The binder covers a surface of an N-acetyltransferase domain-containing protein where a helix bearing aromatic and aliphatic side chains lies among charged loops. The binder is a 67-residue minibinder with three helices and a C-terminal tail.

Target sequence: MRIYEATIADLDGLASVFNNYRVFYRQESNVEEAKVFLRNRIERKESVIFVAVEDGEYIGFTQLYPSFSSISMKELWILNDLFVQAKKRGAGTGKKLLEAAKEFALENGAKGLKLQTEIDNLSAQRLYAENGYLRDNRYFHYELTF

Starting binder sequence: MTEELKNKIVSEAAKAMKASGSRDVDDLFDIIFETMERNGVSDDDDLLVYSILFAVADRLGIKLPSH

In silico complex, binder last:
Amino acid sequence: MRIYEATIADLDGLASVFNNYRVFYRQESNVEEAKVFLRNRIERKESVIFVAVEDGEYIGFTQLYPSFSSISMKELWILNDLFVQAKKRGAGTGKKLLEAAKEFALENGAKGLKLQTEIDNLSAQRLYAENGYLRDNRYFHYELTF
Amino acid sequence: MTEELKNKIVSEAAKAMKASGSRDVDDLFDIIFETMERNGVSDDDDLLVYSILFAVADRLGIKLPSH
């Protein structure tokens, strides 16, 4: 299994696993829209994506969005997506993707990584805690939706 | 795949999951894969796997992760 930063060369395989991720979260399947979305992120350098590839099959990914801490005057990375295909669970792929994200953030001098997960997603919470993430209960989250 | 075969797999997986006493999504996936294999249905189609997952989870009131 190889973990590495995706480029346009990975677009087709990445779009397939990204589409599966969206469908797992009950969105309609649309690989072509996934390709357009991902191409834009990669070409515009608006995200950094790590893929897990095994025997030519794309089995997982994580997507990082750039952010900043004004107080620290440092870069911060949002771990926005983390997904491993269900058939490939139990091989430590999620941990390896988190390790790649951590190494990238360190190499770029970032303050750290942040993420959010559902209160009821105990599996994800366990994975993050085991990998050094600390739960932060100090803030309310507010949204304005259009 | 026929709607009848899919319904059979959903019913069998739901029964096995209920009997297991588990509400863990990982256990549900394992049961679904085993049930598909037992019925001669490939699990290579991830979208088919998810449609079965949703039907079983909805039937049993199991909350699936959301983003």
């Amino acid at each position: 299994m190889r973990i590495y930063e995706a480029t346009i060369a990975d677009l087709d395989g990445l779009a397939s696993v990204f589409n599966n991720y969206r469908v797992f979260y009950r969105q309609e399947s649309n690989v072509e829209e996934a390709k357009v979305f991902l191409r834009n992120r990669i070409e515009r350098k608006e995200s950094v994506i790590f893929v897990a590839v095994e025997d030519g099959e794309y089995i997982g990914f994580t997507q990082l969005y750039p952010s900043f801490s004004s107080i620290s005057m440092k870069e911060l990375w949002i771990l926005n997506d983390l997904f491993v295909q269900a058939k490939k669970r139990g091989a430590g792929t999620g941990k390896k993707l988190l390790e790649a994200a951590k190494e990238f953030a360190l190499e770029n001098g970032a303050k750290g990584l942040k993420l959010q997960t559902e209160i009821d997603n105990l599996s994800a919470q366990r994975l993050y805690a085991e990998n050094g993430y600390l739960r932060d209960n100090r803030y309310f989250h507010y949204e304005l939706t259009f | 795949m026929t709607e009848e075969l899919k319904n059979k797999i959903v019913s069998e997986a739901a029964k096995a999951m209920k009997a297991s006493g588990s509400r863990d999504v990982d256990d549900l996936f394992d049961i679904i894969f085993e049930t598909m294999e037992r019925n001669g249905v490939s699990d290579d189609d991830d979208l088919l796997v998810y449609s079965i997952l949703f039907a079983v989870a909805d039937r049993l009131g199991i909350k699936l992760p959301s983003h």

Nothing here is measured: the structures are computed, and each edit's effect is inferred from a score for the modelled interface. Every trial edits the incumbent, the best binder so far, and is compared with it.

Problem 1. How does the binder fare with F29L and F33L, both in helix 2?

Solution. Predicted binding is improved, and both edits are kept. Binder F29 lay against target F24 and A86, whereas L29 meets target R89. L33 only grazes target A86 and K87, which F33 rested against. Binder D26 gains a hydrogen bond to target S123, and binder D46 trades one to target N20 for one to the target's A86 backbone. Smaller side chains may let the helix settle differently, but neither edit can be credited alone.

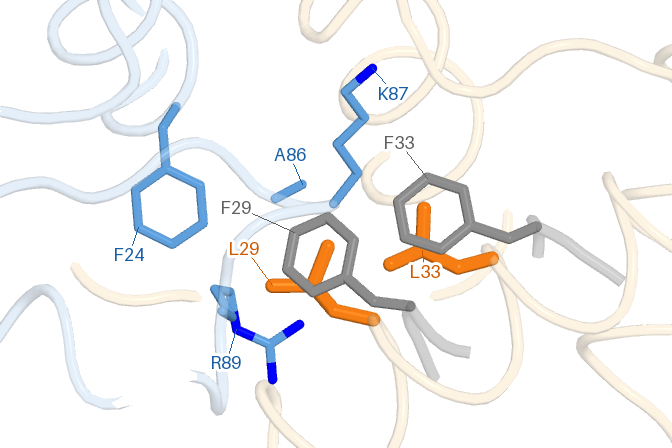
F29L and F33L beside target F24, A86, K87 and R89, with old side chains gray, new ones orange and target residues blue. Throughout, dashed lines are the polar contacts of just the one model drawn; the text follows the consensus of the predictions, so the two can differ.

Problem 2. What follows from L29I in helix 2 with L64Y in the tail?

Solution. Predicted affinity falls sharply. I29 adds target A86 to its R89 contact. Binder L64 only skimmed target R26, while Y64 leans on target F24 and hydrogen-bonds to its backbone. However, binder P65 loses target F24, and binder D46 its bond to target A86. Either edit could be responsible.

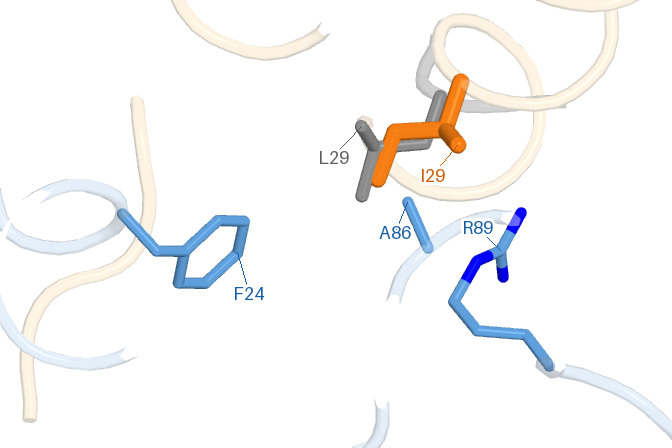
L29I with target F24, A86 and R89.

Problem 3. What does D43T do, in the loop before helix 3?

Solution. It is expected to help and joins the incumbent. Binder D43 rested against target K87, which T43 scarcely reaches, so the contacts do not explain the gain. Removing one charge from a run of aspartates may ease repulsion within the binder.

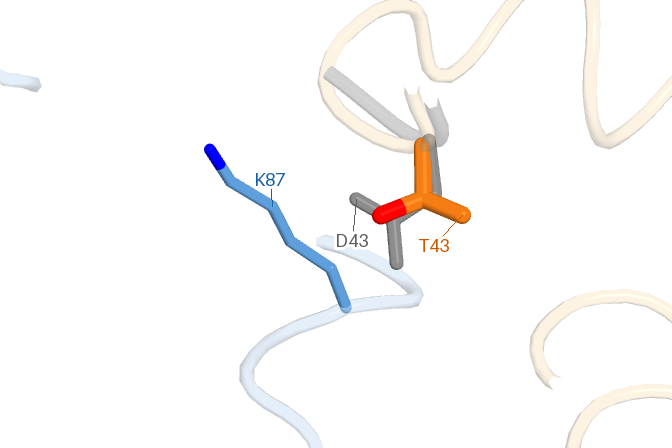
D43T with target K87.

Problem 4. How does L64Y fare alone?

Solution. Predicted binding is much weaker. Y64 presses against target R26, and binder D58 forms a salt bridge with that arginine, but binder P65 again loses target F24. The bulky ring may displace the tail, and could account for the result of trial 2.

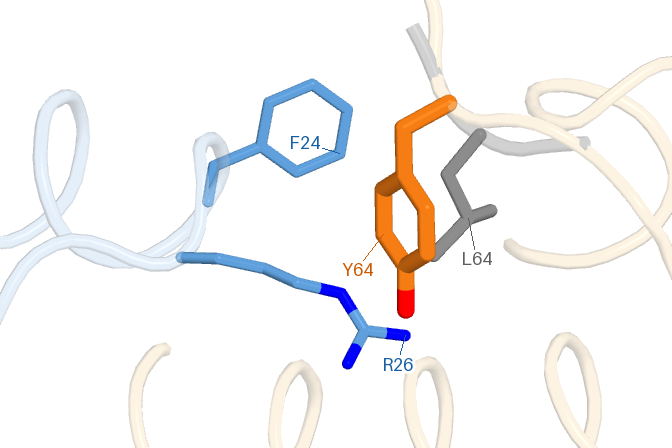
L64Y with target F24 and R26.

Problem 5. What is the effect of K63H in the tail?

Solution. Predicted binding is essentially unchanged, so K63 stays. Its salt bridge with target D120 gives way to a hydrogen bond from H63 to target E118, apparently an even trade along this acidic loop.

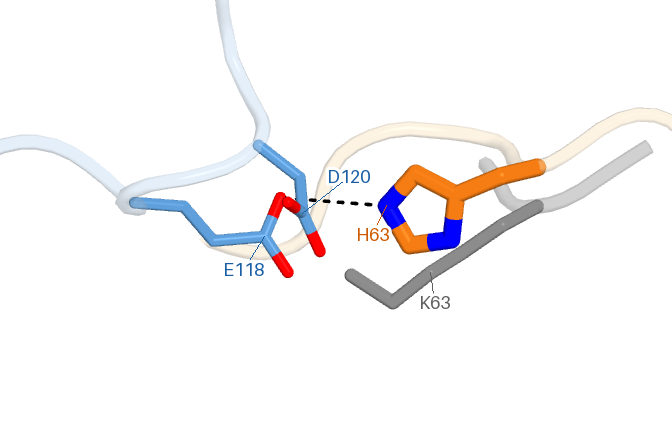
K63H with target E118 and D120.

Problem 6. What if K63H comes with D46N in helix 3?

Solution. The pair is far inferior by the score. H63 again bonds to target E118. N46 still touches target N20 but loses the aspartate's contact with target Q85 and its hydrogen bond to the target's A86 backbone. Since K63H alone was neutral, D46N is the likely cause, perhaps because an amide accepts that bond less well than a carboxylate.

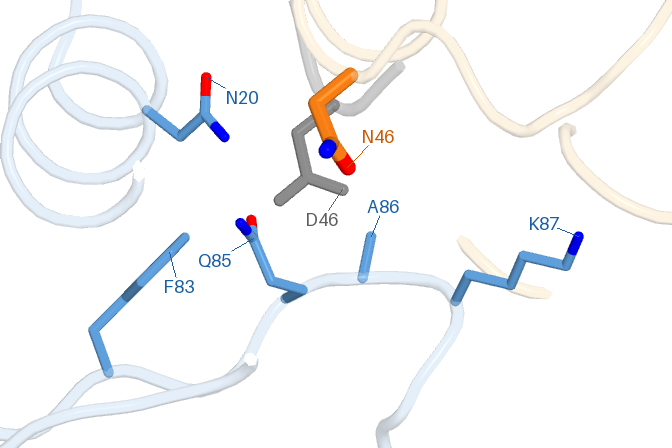
D46N with target N20, F83, Q85, A86 and K87.

Problem 7. How does D44R fare in the loop before helix 3?

Solution. Predicted binding is greatly reduced. Binder D44 formed a salt bridge with target K87. R44 puts a positive charge near that lysine, probably turning attraction into repulsion.

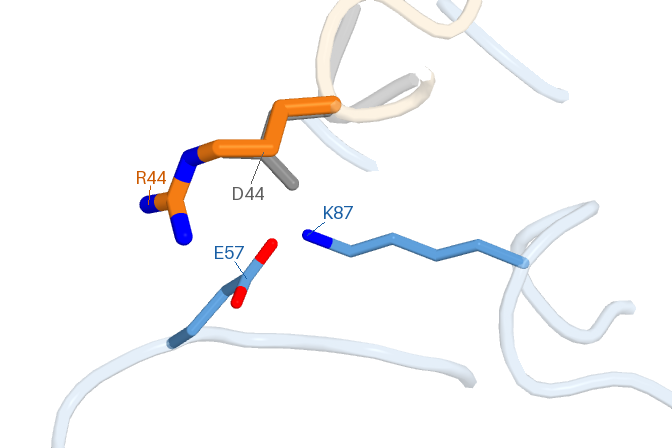
D44R with target E57 and K87.

Problem 8. What comes of Y50H in helix 3?

Solution. Predicted affinity drops steeply. Binder Y50 spanned target N20, V23, F24 and F83, while H50 reaches only the two phenylalanines. A smaller, more polar ring seems a poor cover for this largely hydrophobic patch.

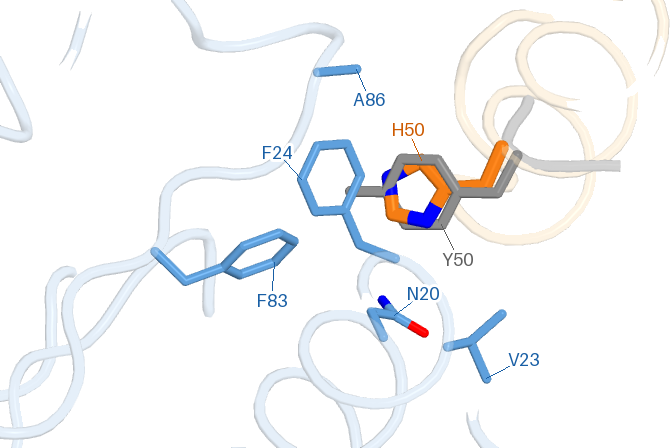
Y50H with target N20, V23, F24, F83 and A86.

Problem 9. And Y50L at the same position?

Solution. This edit is expected to hurt badly. L50 retains target N20, V23 and F24 but misses F83, and binder D46 swaps its bond to the target's A86 backbone for bonds to target N20 and Q85. Hydrophobicity alone appears insufficient without the ring's reach.

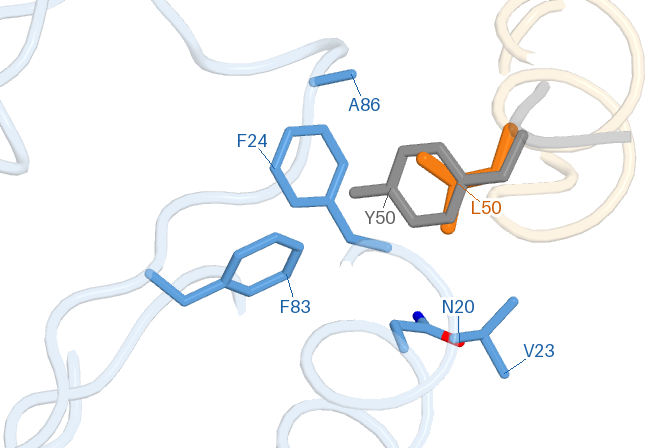
Y50L with target N20, V23, F24, F83 and A86.

Problem 10. What does L64M do in the tail?

Solution. Predicted binding is weaker. Where leucine brushed target R26, M64 lies against target F24, and the salt bridge from binder D58 to target R26 forms. These added contacts leave the decline unexplained.

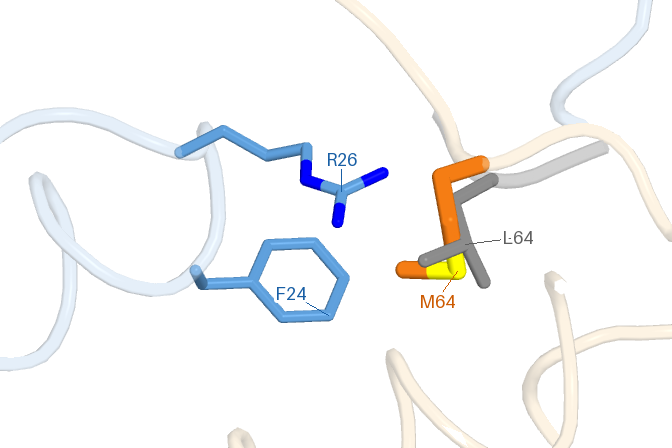
L64M with target F24 and R26.

Problem 11. How does S66Y fare near the tail's end?

Solution. It is inferior by the score. Binder S66 hydrogen-bonded to target E118 through both backbone and side chain. Y66 keeps the backbone bond but merely lays its ring against the glutamate, so the lost hydroxyl bond probably matters.

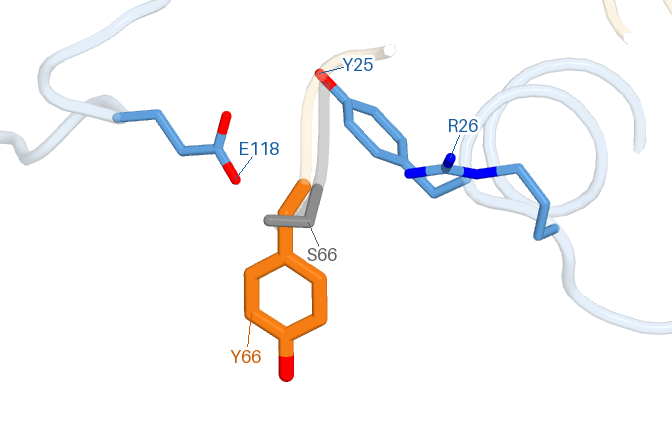
S66Y with target Y25, R26 and E118.

Problem 12. What follows from P65D with S66A, both in the tail?

Solution. Predicted binding is drastically reduced. Binder P65 touched target F24 and made a backbone hydrogen bond to target R26, while S66 held target E118. The new complex is too uncertain to assign contacts. Losing proline's rigidity and serine's hydroxyl may loosen the tail, though their shares cannot be separated.

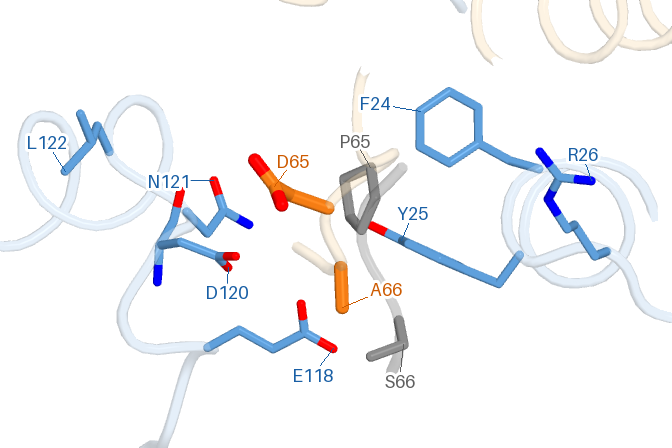
P65D and S66A with target F24, Y25, R26, E118, D120, N121 and L122.

Problem 13. What about M17W in helix 1 with S66P in the tail?

Solution. Predicted affinity falls a long way. Binder position 17 has no consistent target contact before or after. P66 touches target Y25, E118 and N121 but loses both hydrogen bonds to E118, as proline has neither a backbone NH nor a hydroxyl. That is a plausible cause, although W17 might also disturb the fold.

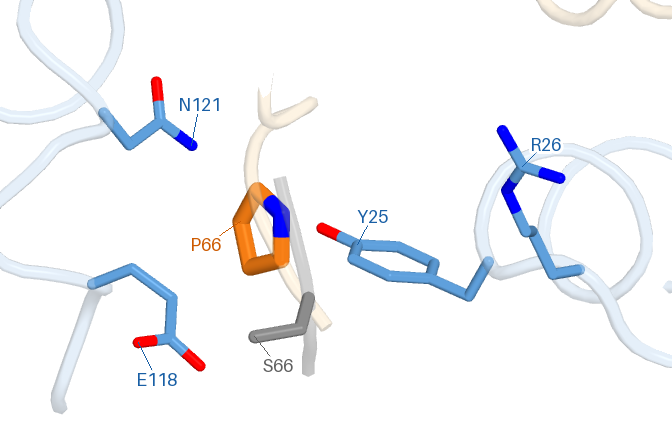
S66P with target Y25, R26, E118 and N121.

Problem 14. What is the effect of Y50F in helix 3?

Solution. It is superior by the score and is carried forward. Like tyrosine, F50 spans target N20, V23, F24 and F83. Binder F54 now reaches target V23, and binder D44 adds a backbone hydrogen bond to target Q85. Phenylalanine keeps the coverage that histidine and leucine lacked, and may avoid the cost of burying a hydroxyl.

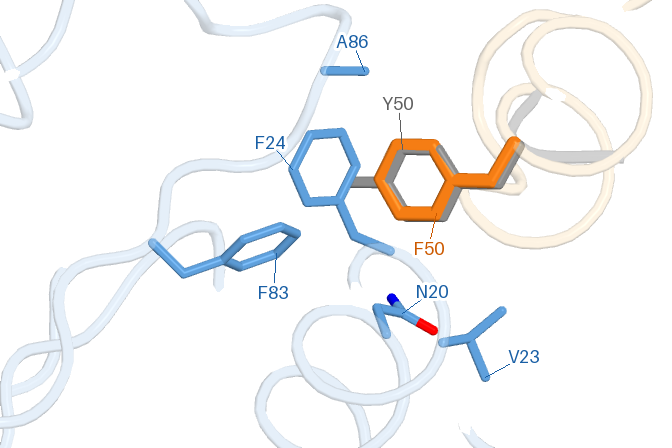
Y50F with target N20, V23, F24, F83 and A86.

Problem 15. How does H67D fare at the C-terminus?

Solution. Predicted binding is reduced. Binder H67 rested against target Y25, which D67 hardly reaches, and binder F54 loses target V23. A short carboxylate is probably a poorer partner for tyrosine than a ring is.

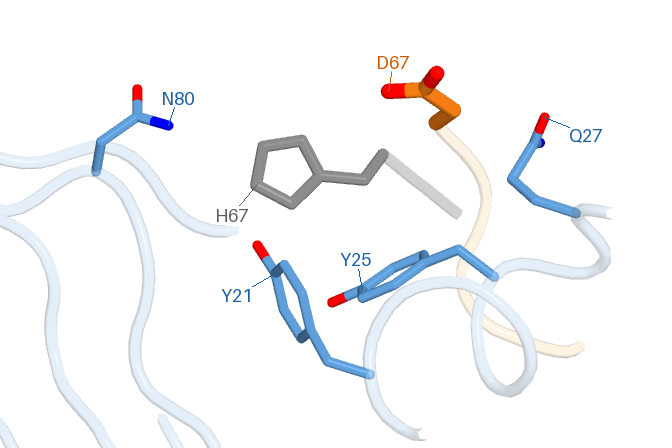
H67D with target Y21, Y25, Q27 and N80.

Problem 16. What comes of the loop edit D44K with the tail edit L64Q?

Solution. Together they are expected to hurt severely. K44 keeps the backbone bond to target Q85 but loses the salt bridge to target K87. Q64 hydrogen-bonds to target R26 and the target's F24 backbone, while binder P65 loses target F24. Earlier edits at both positions scored poorly, so both may contribute.

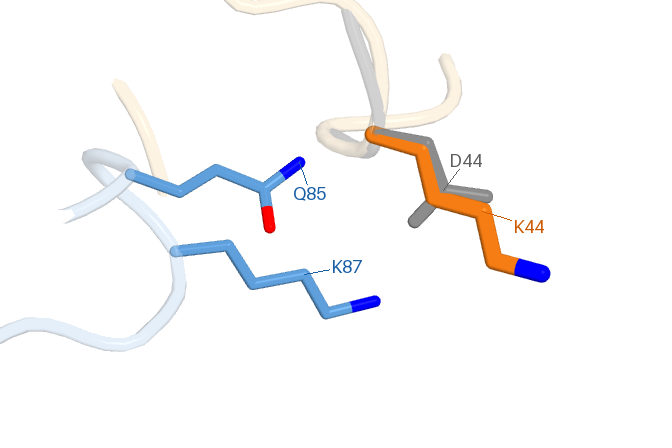
D44K with target Q85 and K87.

Problem 17. What happens with L33Y in helix 2 and L47V in helix 3?

Solution. Predicted binding is far weaker. Y33 touches target A86 and K87, as leucine does in the incumbent. The shorter V47 keeps target V23 but loses N20. Backbone bonds from binder D26 to target R89 and from binder D44 to target Q85 also vanish, suggesting a shifted fit that cannot be pinned on either edit.

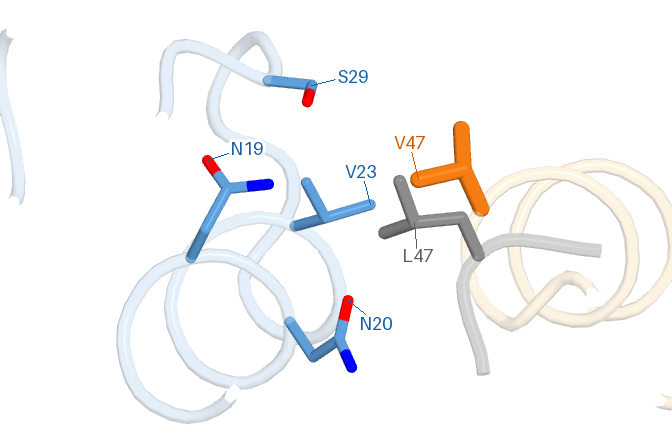
L47V with target N19, N20, V23 and S29.

The best design comes from trial 14 and carries F29L, F33L, D43T and Y50F. Its modelled interface is confident, and its predicted binding is much stronger than the starting binder's.

Final binder sequence: MTEELKNKIVSEAAKAMKASGSRDVDDLLDIILETMERNGVSTDDDLLVFSILFAVADRLGIKLPSH

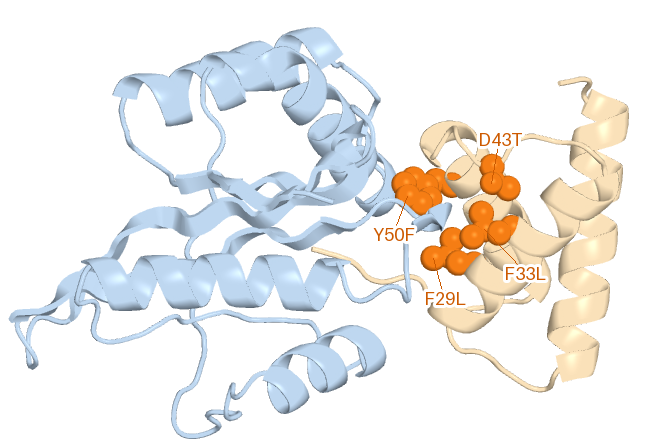
The final complex, with the target pale blue, the binder pale orange and side chains that differ from the start as orange spheres.

The predictions favor a hydrophobic face on binder helix 3 over target V23, F24 and F83, centred on phenylalanine at 50 and flanked by L47, L53 and F54. Smaller or more polar residues at 50 fare worse. Helix 2 does best with leucines at 29 and 33, tested as a pair.

Around this core, the models favor binder aspartates: D44 for target K87, D46 for the target's A86 backbone, and the unvaried D26 and D30 for target R89. Positive charge at 44 is best avoided, while 43 prefers threonine to aspartate.

In the tail, the predictions favor P65 against target F24, a small hydrogen-bond donor at 66 for target E118, and histidine over aspartate at 67 beside target Y25. Position 63 accepts lysine or histidine, and 64 is best left as leucine, since every replacement made more contact there yet appeared only in designs with weaker predicted binding.